Researcher: The target is ribonuclease P protein component 4: MRRNRGKKPEHQIRIAKERILILFDEAAKMVKEDSALANRYVALARKIGMRYNVRLPTNLKRKVCKYCKAFLQPGVTSSVRLKNGCVRVKCFNCNKMIFYPLRQRDK

The starting binder is a nanobody, numbered sequentially along its chain: QVQLVESGGGLVQAGDSLRLSCAASGRTDDILVMGWFRQAPGKERERVASIVVFFGVPDYADSVKGRFTISRDNAKRTLYLQMNTLKPEDTAVYYCAAFTDDGREYWGQGTQVTVSS

Predicted starting complex, target first:
Amino acid sequence: MRRNRGKKPEHQIRIAKERILILFDEAAKMVKEDSALANRYVALARKIGMRYNVRLPTNLKRKVCKYCKAFLQPGVTSSVRLKNGCVRVKCFNCNKMIFYPLRQRDK
Amino acid sequence: QVQLVESGGGLVQAGDSLRLSCAASGRTDDILVMGWFRQAPGKERERVASIVVFFGVPDYADSVKGRFTISRDNAKRTLYLQMNTLKPEDTAVYYCAAFTDDGREYWGQGTQVTVSS
Repeated sequence: MRRNRGKKPEHQIRIAKERILILFDEAAKMVKEDSALANRYVALARKIGMRYNVRLPTNLKRKVCKYCKAFLQPGVTSSVRLKNGCVRVKCFNCNKMIFYPLRQRDK
Repeated sequence: QVQLVESGGGLVQAGDSLRLSCAASGRTDDILVMGWFRQAPGKERERVASIVVFFGVPDYADSVKGRFTISRDNAKRTLYLQMNTLKPEDTAVYYCAAFTDDGREYWGQGTQVTVSS
């Protein structure tokens, strides 16, 4: 049944999407008390997405450090600044910076 | 494409409060930052407040800090600006703007806010 390997039943996809959202919510609740547990929650959410071919929503993907995969919470495990037309996110786990440049209208 | 529609402007007296709304529709998943800008007659458009959408982190111009609050309802895809303790110098056309991760920017039509003495 190799030709059907990439297609999952709709109810499994719906459940996978729900589990991903729940895990990110639980990570946000836990990160101040136990950041390692929060990291494990988002790692599980990523594995669920891979298993069921469910892409993480972009807003959730940006809450995971692309370098070390830690869960990013402003004021706890990351800092977020908007300066010089750029969103600057620093991960406190690996100390790397993530930049999201914005187009400036009047430059 | 992203479409932005402002509402909630009007004529108020100094010291009053007013809340602006900006409804976003279309392809909103790629928005990094949303913000409120204003332009008074004969002046350059200036940033009032902005928010990093995926983290909900706000930033304010010094002239409105402590008086204005930006917020977003992600479920409704609506950006708000709560304006307290309004002053005549806050009189302007207020614009909602959205900035996407591919460098595009989208603007609403503007809503007039007039604060009388």

What does the site look like?

Modeller: The structures and outcomes here come from a prediction model, with no measurement of binding behind them. The site combines a helical face carrying Asn59, Arg62 and Lys63 with a largely hydrophobic surface of strands and loops, including Leu72, Pro74, Val80, Val87, Val89, Tyr100 and Leu102. The binder's CDR2 covers much of it, while CDR1 lies against Arg62, Tyr100 and Leu102, and CDR3 supplies a salt bridge to Arg62.

Researcher: The first round changes phenylalanine 55 to isoleucine in CDR2 and phenylalanine 99 to tyrosine in CDR3. What happens?

Modeller: The pair is predicted to bind far worse than the starting design, which remains the incumbent. Phe55 originally nestles among the target's Lys63, Leu72, Pro74, Val80 and Val89, while Phe99 only grazes Leu102. The variant has no reliable placement on the target, and neither edit can be blamed individually.

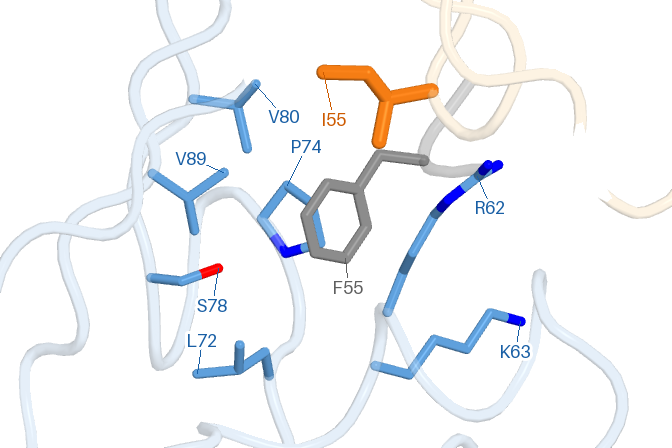
Phenylalanine 55 to isoleucine near the target's Leu72, Pro74, Val80 and Val89, with the old side chain gray, the new one orange and target residues blue. The close-ups each come from a single predicted structure, whose polar contacts are dashed; the discussion ignores those that don't recur across predictions.

Researcher: What about aspartate 29 to glutamine, in CDR1?

Modeller: It is predicted to be harmless but no improvement, so the incumbent stays. Neither side chain holds a lasting contact with the target, which probably explains why removing the charge matters little.

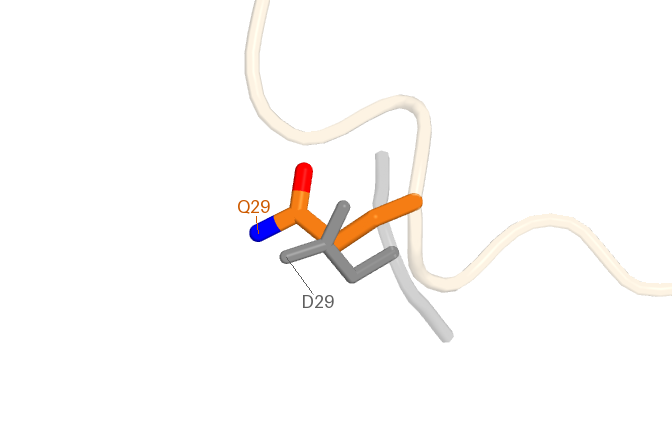
Aspartate 29 to glutamine, with no target residue near enough to draw.

Researcher: And glycine 103 to leucine, in CDR3?

Modeller: This outperforms the incumbent in silico and replaces it. The glycine only brushes the target's Arg103, whereas leucine rests against Pro101, Leu102 and Arg103. The added side chain likely buries nonpolar surface that glycine cannot cover.

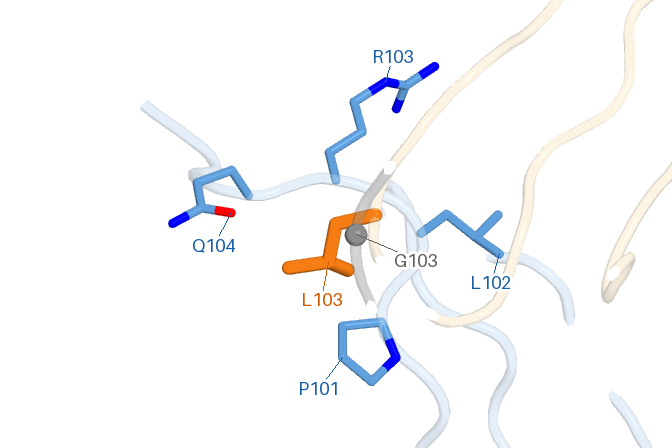
Glycine 103 to leucine beside the target's Pro101, Leu102 and Arg103.

Researcher: How does leucine 32 to phenylalanine in CDR1 fare, together with phenylalanine 55 to leucine?

Modeller: They are predicted to destabilize the complex severely and are dropped. In the incumbent, Leu32 touches the target's Arg62, Tyr100 and Leu102, and Phe55 occupies its hydrophobic patch. The variant yields no trustworthy binding arrangement. A ring might crowd position 32, but this round cannot separate the edits.

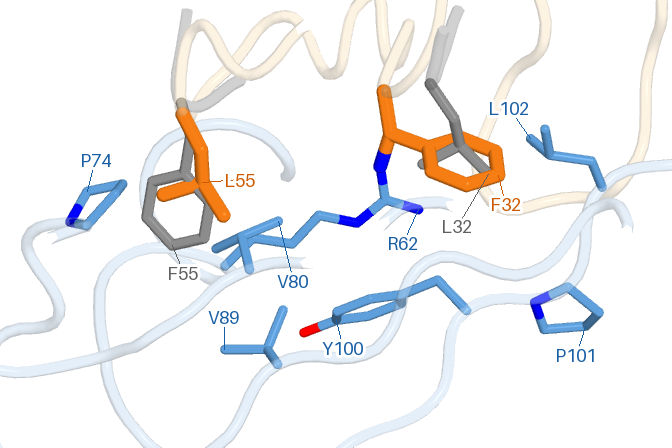
Phenylalanine 55 to leucine and leucine 32 to phenylalanine, with the target's Arg62, Pro74, Val80, Tyr100 and Leu102.

Researcher: Suppose we change leucine 32 to isoleucine, and glycine 56 to aspartate in CDR2.

Modeller: That design is predicted to bind better, and both edits enter the incumbent. Ile32 keeps the target's Tyr100 and Leu102 but leaves Arg62, which now hydrogen bonds to the backbone of the binder's Ile31. The binder's Val33 loses a contact with Leu82, and position 56 has no persistent partner before or after. Isoleucine may reshape CDR1 favorably, or aspartate may suit the positively charged target from a distance. The credit belongs to the pair.

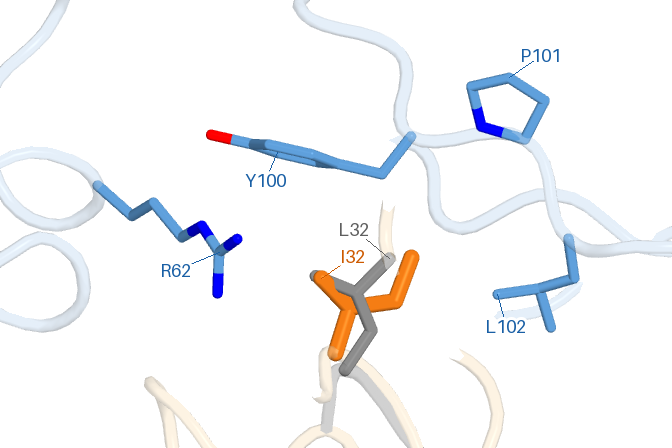
Leucine 32 to isoleucine near the target's Arg62, Tyr100 and Leu102.

Researcher: What does phenylalanine 55 to leucine do by itself?

Modeller: It is predicted to bind about as well as the incumbent, and is not adopted. Leucine retains the target's Leu72, Pro74, Val80 and Val89, though the Lys63 contact and the hydrogen bond from Ile31 to Arg62 disappear. Covering the hydrophobic patch seems sufficient here, even without a ring.

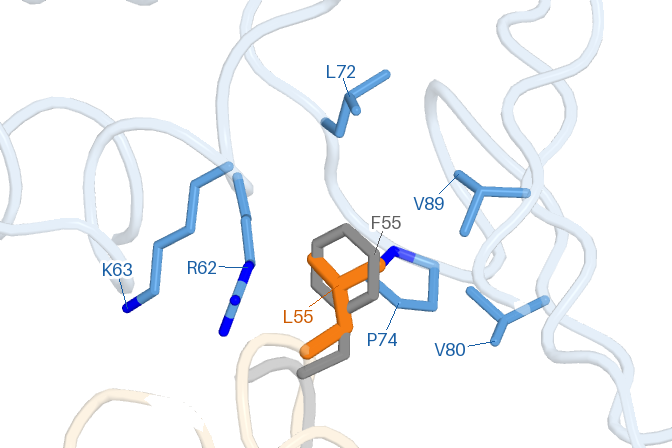
Phenylalanine 55 to leucine among the target's Lys63, Leu72, Pro74, Val80 and Val89.

Researcher: And isoleucine 31 to leucine, in CDR1?

Modeller: The predicted effect is neutral, so Ile31 stays. Both residues bond to the target's Arg62 through their backbone, an interaction that presumably survives a swap between similar side chains.

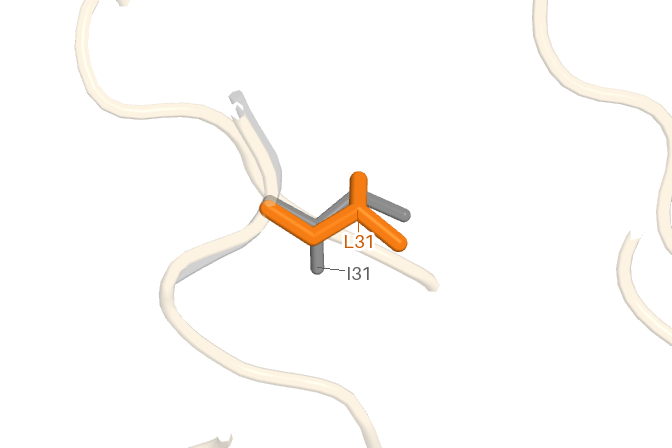
Isoleucine 31 to leucine, with no target residue close enough to be shown.

Researcher: What comes of aspartate 101 to tyrosine, in CDR3?

Modeller: It underperforms the incumbent by a wide margin in silico and is discarded. The aspartate forms a salt bridge with the target's Arg62. Tyrosine still leans on that arginine but cannot balance its charge, and the Ile31 backbone bond goes too. Since that bond was lost earlier at no evident cost, the missing salt bridge is the likelier cause.

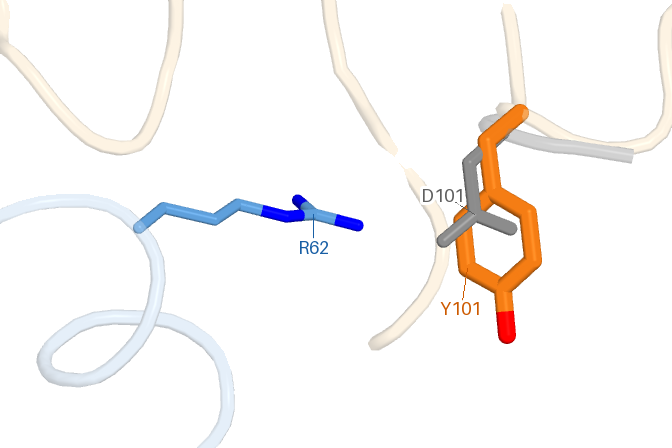
Aspartate 101 to tyrosine beside the target's Arg62.

Researcher: How about leucine 103 to glutamate?

Modeller: It is predicted to be harmless, with no clear gain, and the incumbent keeps leucine. Glutamate preserves the contacts with the target's Pro101, Leu102 and Arg103 and adds Gln104. Elsewhere, the binder's Glu105 gains a salt bridge to Arg103, while its Val57 loses touch with Val80. Glutamate's methylene groups may stand in for some of leucine's nonpolar surface.

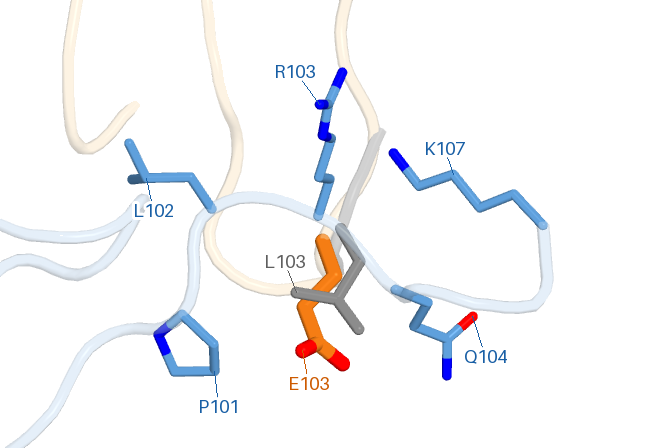
Leucine 103 to glutamate near the target's Pro101, Leu102, Arg103 and Gln104.

Researcher: And glutamate 105 to aspartate, also in CDR3?

Modeller: This edit is predicted to stabilize the complex and is carried forward. The incumbent's glutamate merely rests against the target's Arg103. Aspartate keeps that contact and forms salt bridges with Arg103 and Arg105, although the binder's Leu103 no longer touches Arg103. The charge is unchanged, so the shorter side chain probably positions it better between the arginines.

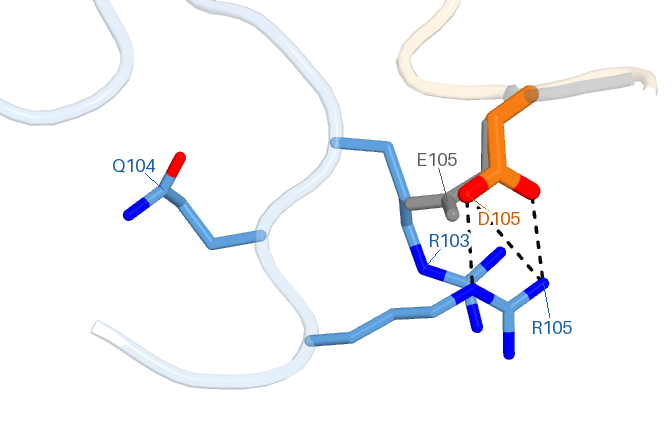
Glutamate 105 to aspartate with the target's Arg103, Gln104 and Arg105.

Researcher: What follows from phenylalanine 54 to leucine, in CDR2?

Modeller: It is predicted to be very harmful, and Phe54 stays. The ring spans the target's Asn59, Arg62 and Tyr100. Leucine reaches only Arg62, and the Ile31 backbone bond is lost. A broad, flat ring can lie against both arginine and tyrosine, so hydrophobicity alone appears insufficient here.

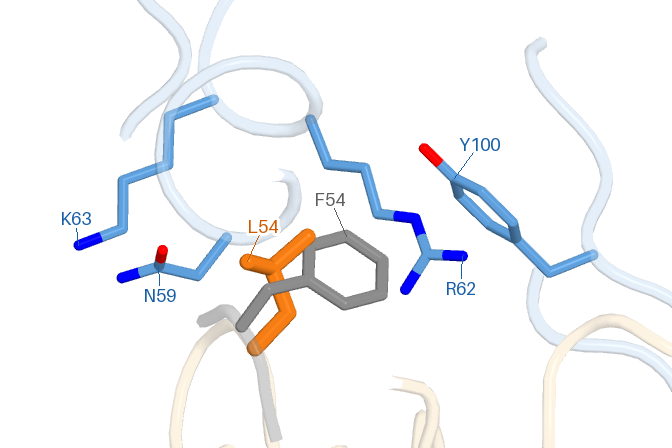
Phenylalanine 54 to leucine near the target's Asn59, Arg62 and Tyr100.

Researcher: What about leucine 103 to serine?

Modeller: Serine is predicted to bind worse, leaving the incumbent in place. It gives up leucine's contacts with the target's Pro101 and Leu102, instead touching Arg103 and making a backbone hydrogen bond with Gln104. The binder's Asp105 also loses its bridge to Arg105, and Val57 its contact with Val80. Serine seems too short to cover the surface that leucine and glutamate both reach.

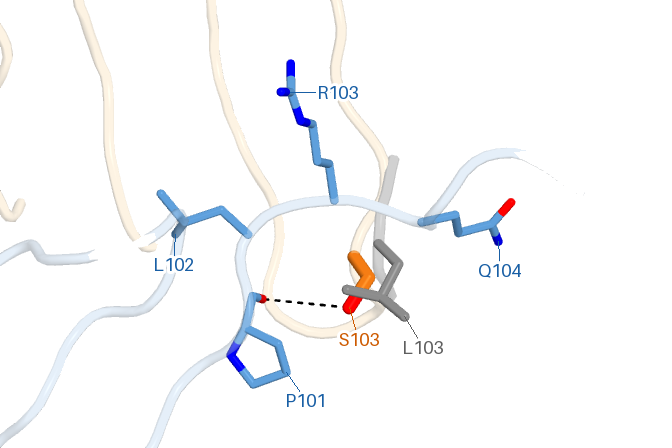
Leucine 103 to serine beside the target's Pro101, Leu102, Arg103 and Gln104.

Researcher: And phenylalanine 55 to leucine combined with leucine 103 to glycine?

Modeller: In silico the combination underperforms badly, and it is set aside. Leu55 holds the target's Pro74, Val80 and Val89 but misses Lys63 and Leu72. Gly103 trades the Pro101 and Leu102 contacts for a backbone bond with Gln104, and the binder's Asp105 loses its hold on both Arg103 and Arg105. Glycine may loosen CDR3, although this round alone cannot assign the loss.

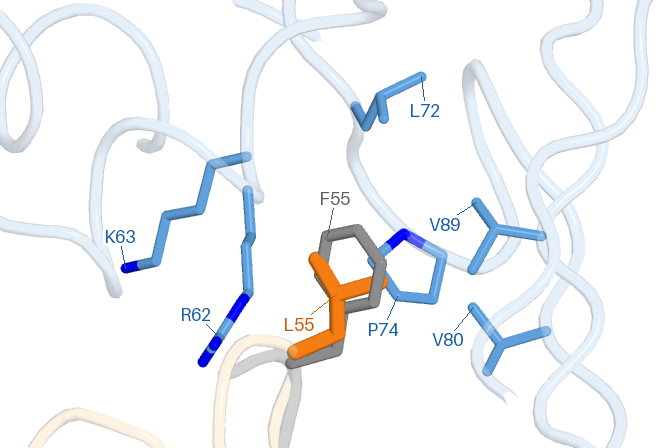
Phenylalanine 55 to leucine, with the target's Lys63, Leu72, Pro74, Val80 and Val89.

Researcher: Then what does phenylalanine 55 to leucine do alone in this incumbent?

Modeller: Predicted binding is essentially unchanged, and Phe55 is retained. Leucine gives up only the target's Lys63, keeping Leu72, Pro74, Val80 and Val89. The previous round's loss therefore points to the glycine, either alone or in concert with Leu55.

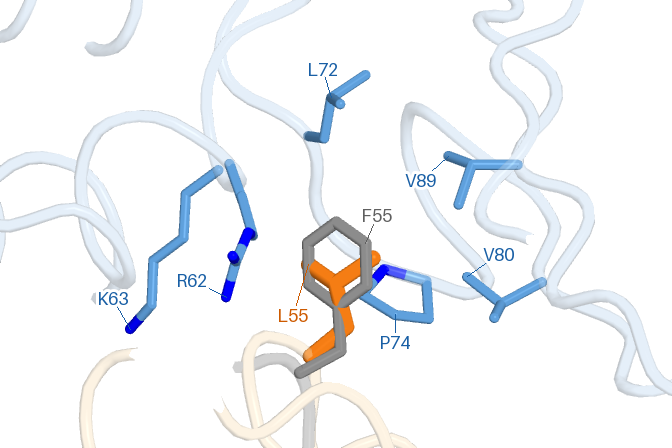
Phenylalanine 55 to leucine amid the target's Leu72, Pro74, Val80 and Val89.

Researcher: How do threonine 100 to glutamate and leucine 103 to aspartate fare, both in CDR3?

Modeller: Together they are predicted to be harmful, so neither is kept. Thr100 has no stable partner, and Glu100 only skims the target's Pro101, Leu102 and Arg103. Asp103 loses leucine's contacts with Pro101 and Leu102 and just grazes Arg103. The binder's Asp102 gains contact and a backbone bond with Pro101, and Ile32 meets Arg62, but that arginine loses both the Asp101 salt bridge and the Ile31 bond. Crowded negative charges may rearrange the loop, though the edits are not separated.

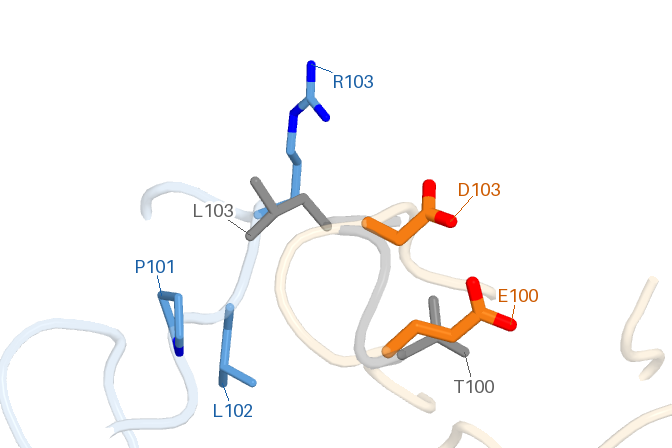
Leucine 103 to aspartate and threonine 100 to glutamate near the target's Pro101, Leu102 and Arg103.

Researcher: And valine 52 to tryptophan with phenylalanine 55 to methionine, in CDR2?

Modeller: The variant is predicted to bind much worse and is rejected. The incumbent's Val52 fits against the target's Val80 and Val87, next to the patch under Phe55. After the edits, no dependable complex emerges. Tryptophan may be too bulky for that space, but methionine could also contribute.

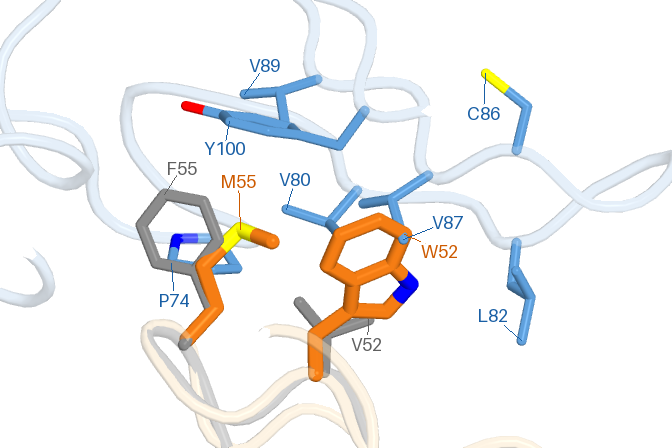
Phenylalanine 55 to methionine and valine 52 to tryptophan, laid onto the earlier design's pose near the target's Pro74, Val80, Val87 and Val89.

Researcher: Which design is best overall?

Modeller: The one combining glycine 103 to leucine, leucine 32 to isoleucine, glycine 56 to aspartate and glutamate 105 to aspartate. It is predicted to bind far better than the start, with a confidently modelled interface, although its framework Arg45 sits near the like-charged Arg105 of the target.

Its sequence is: QVQLVESGGGLVQAGDSLRLSCAASGRTDDIIVMGWFRQAPGKERERVASIVVFFDVPDYADSVKGRFTISRDNAKRTLYLQMNTLKPEDTAVYYCAAFTDDLRDYWGQGTQVTVSS

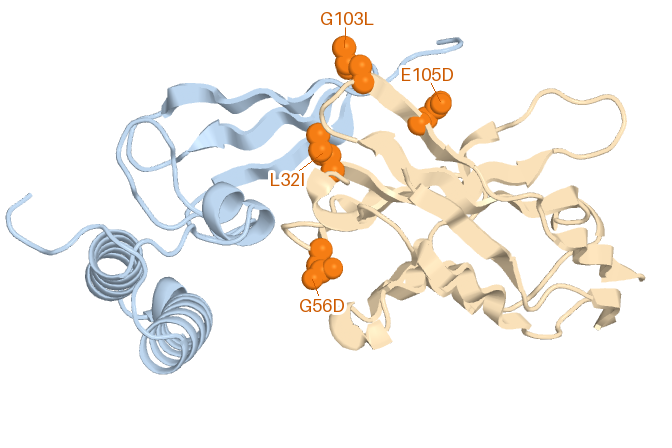
The whole final complex, with the target pale blue, the binder pale orange and side chains that differ from the start as orange spheres.

Researcher: So what does this target want from a binder?

Modeller: The predictions favor a hydrophobic CDR2 supported by well-placed acids in CDR3. Binder position 54 prefers phenylalanine across the target's Asn59, Arg62 and Tyr100. Position 55 accepts phenylalanine or leucine over Leu72, Pro74, Val80 and Val89, flanked by valines at 52 and 57. The binder's Ile32, adopted along with Asp56, joins Val33 and Phe99 around the target's Leu102.

In CDR3, the predictions favor aspartate at 101 for the target's Arg62, and aspartate over glutamate at 105 for its Arg103 and Arg105. Binder position 103 does best with a side chain long enough to cover Pro101 and Leu102, such as leucine or glutamate.

They argue against losing the ring at 54, the acid at 101 or the reach at 103. Large aromatics at 32 or 52 and extra acids around 100 also warrant caution, though those appear only in paired edits.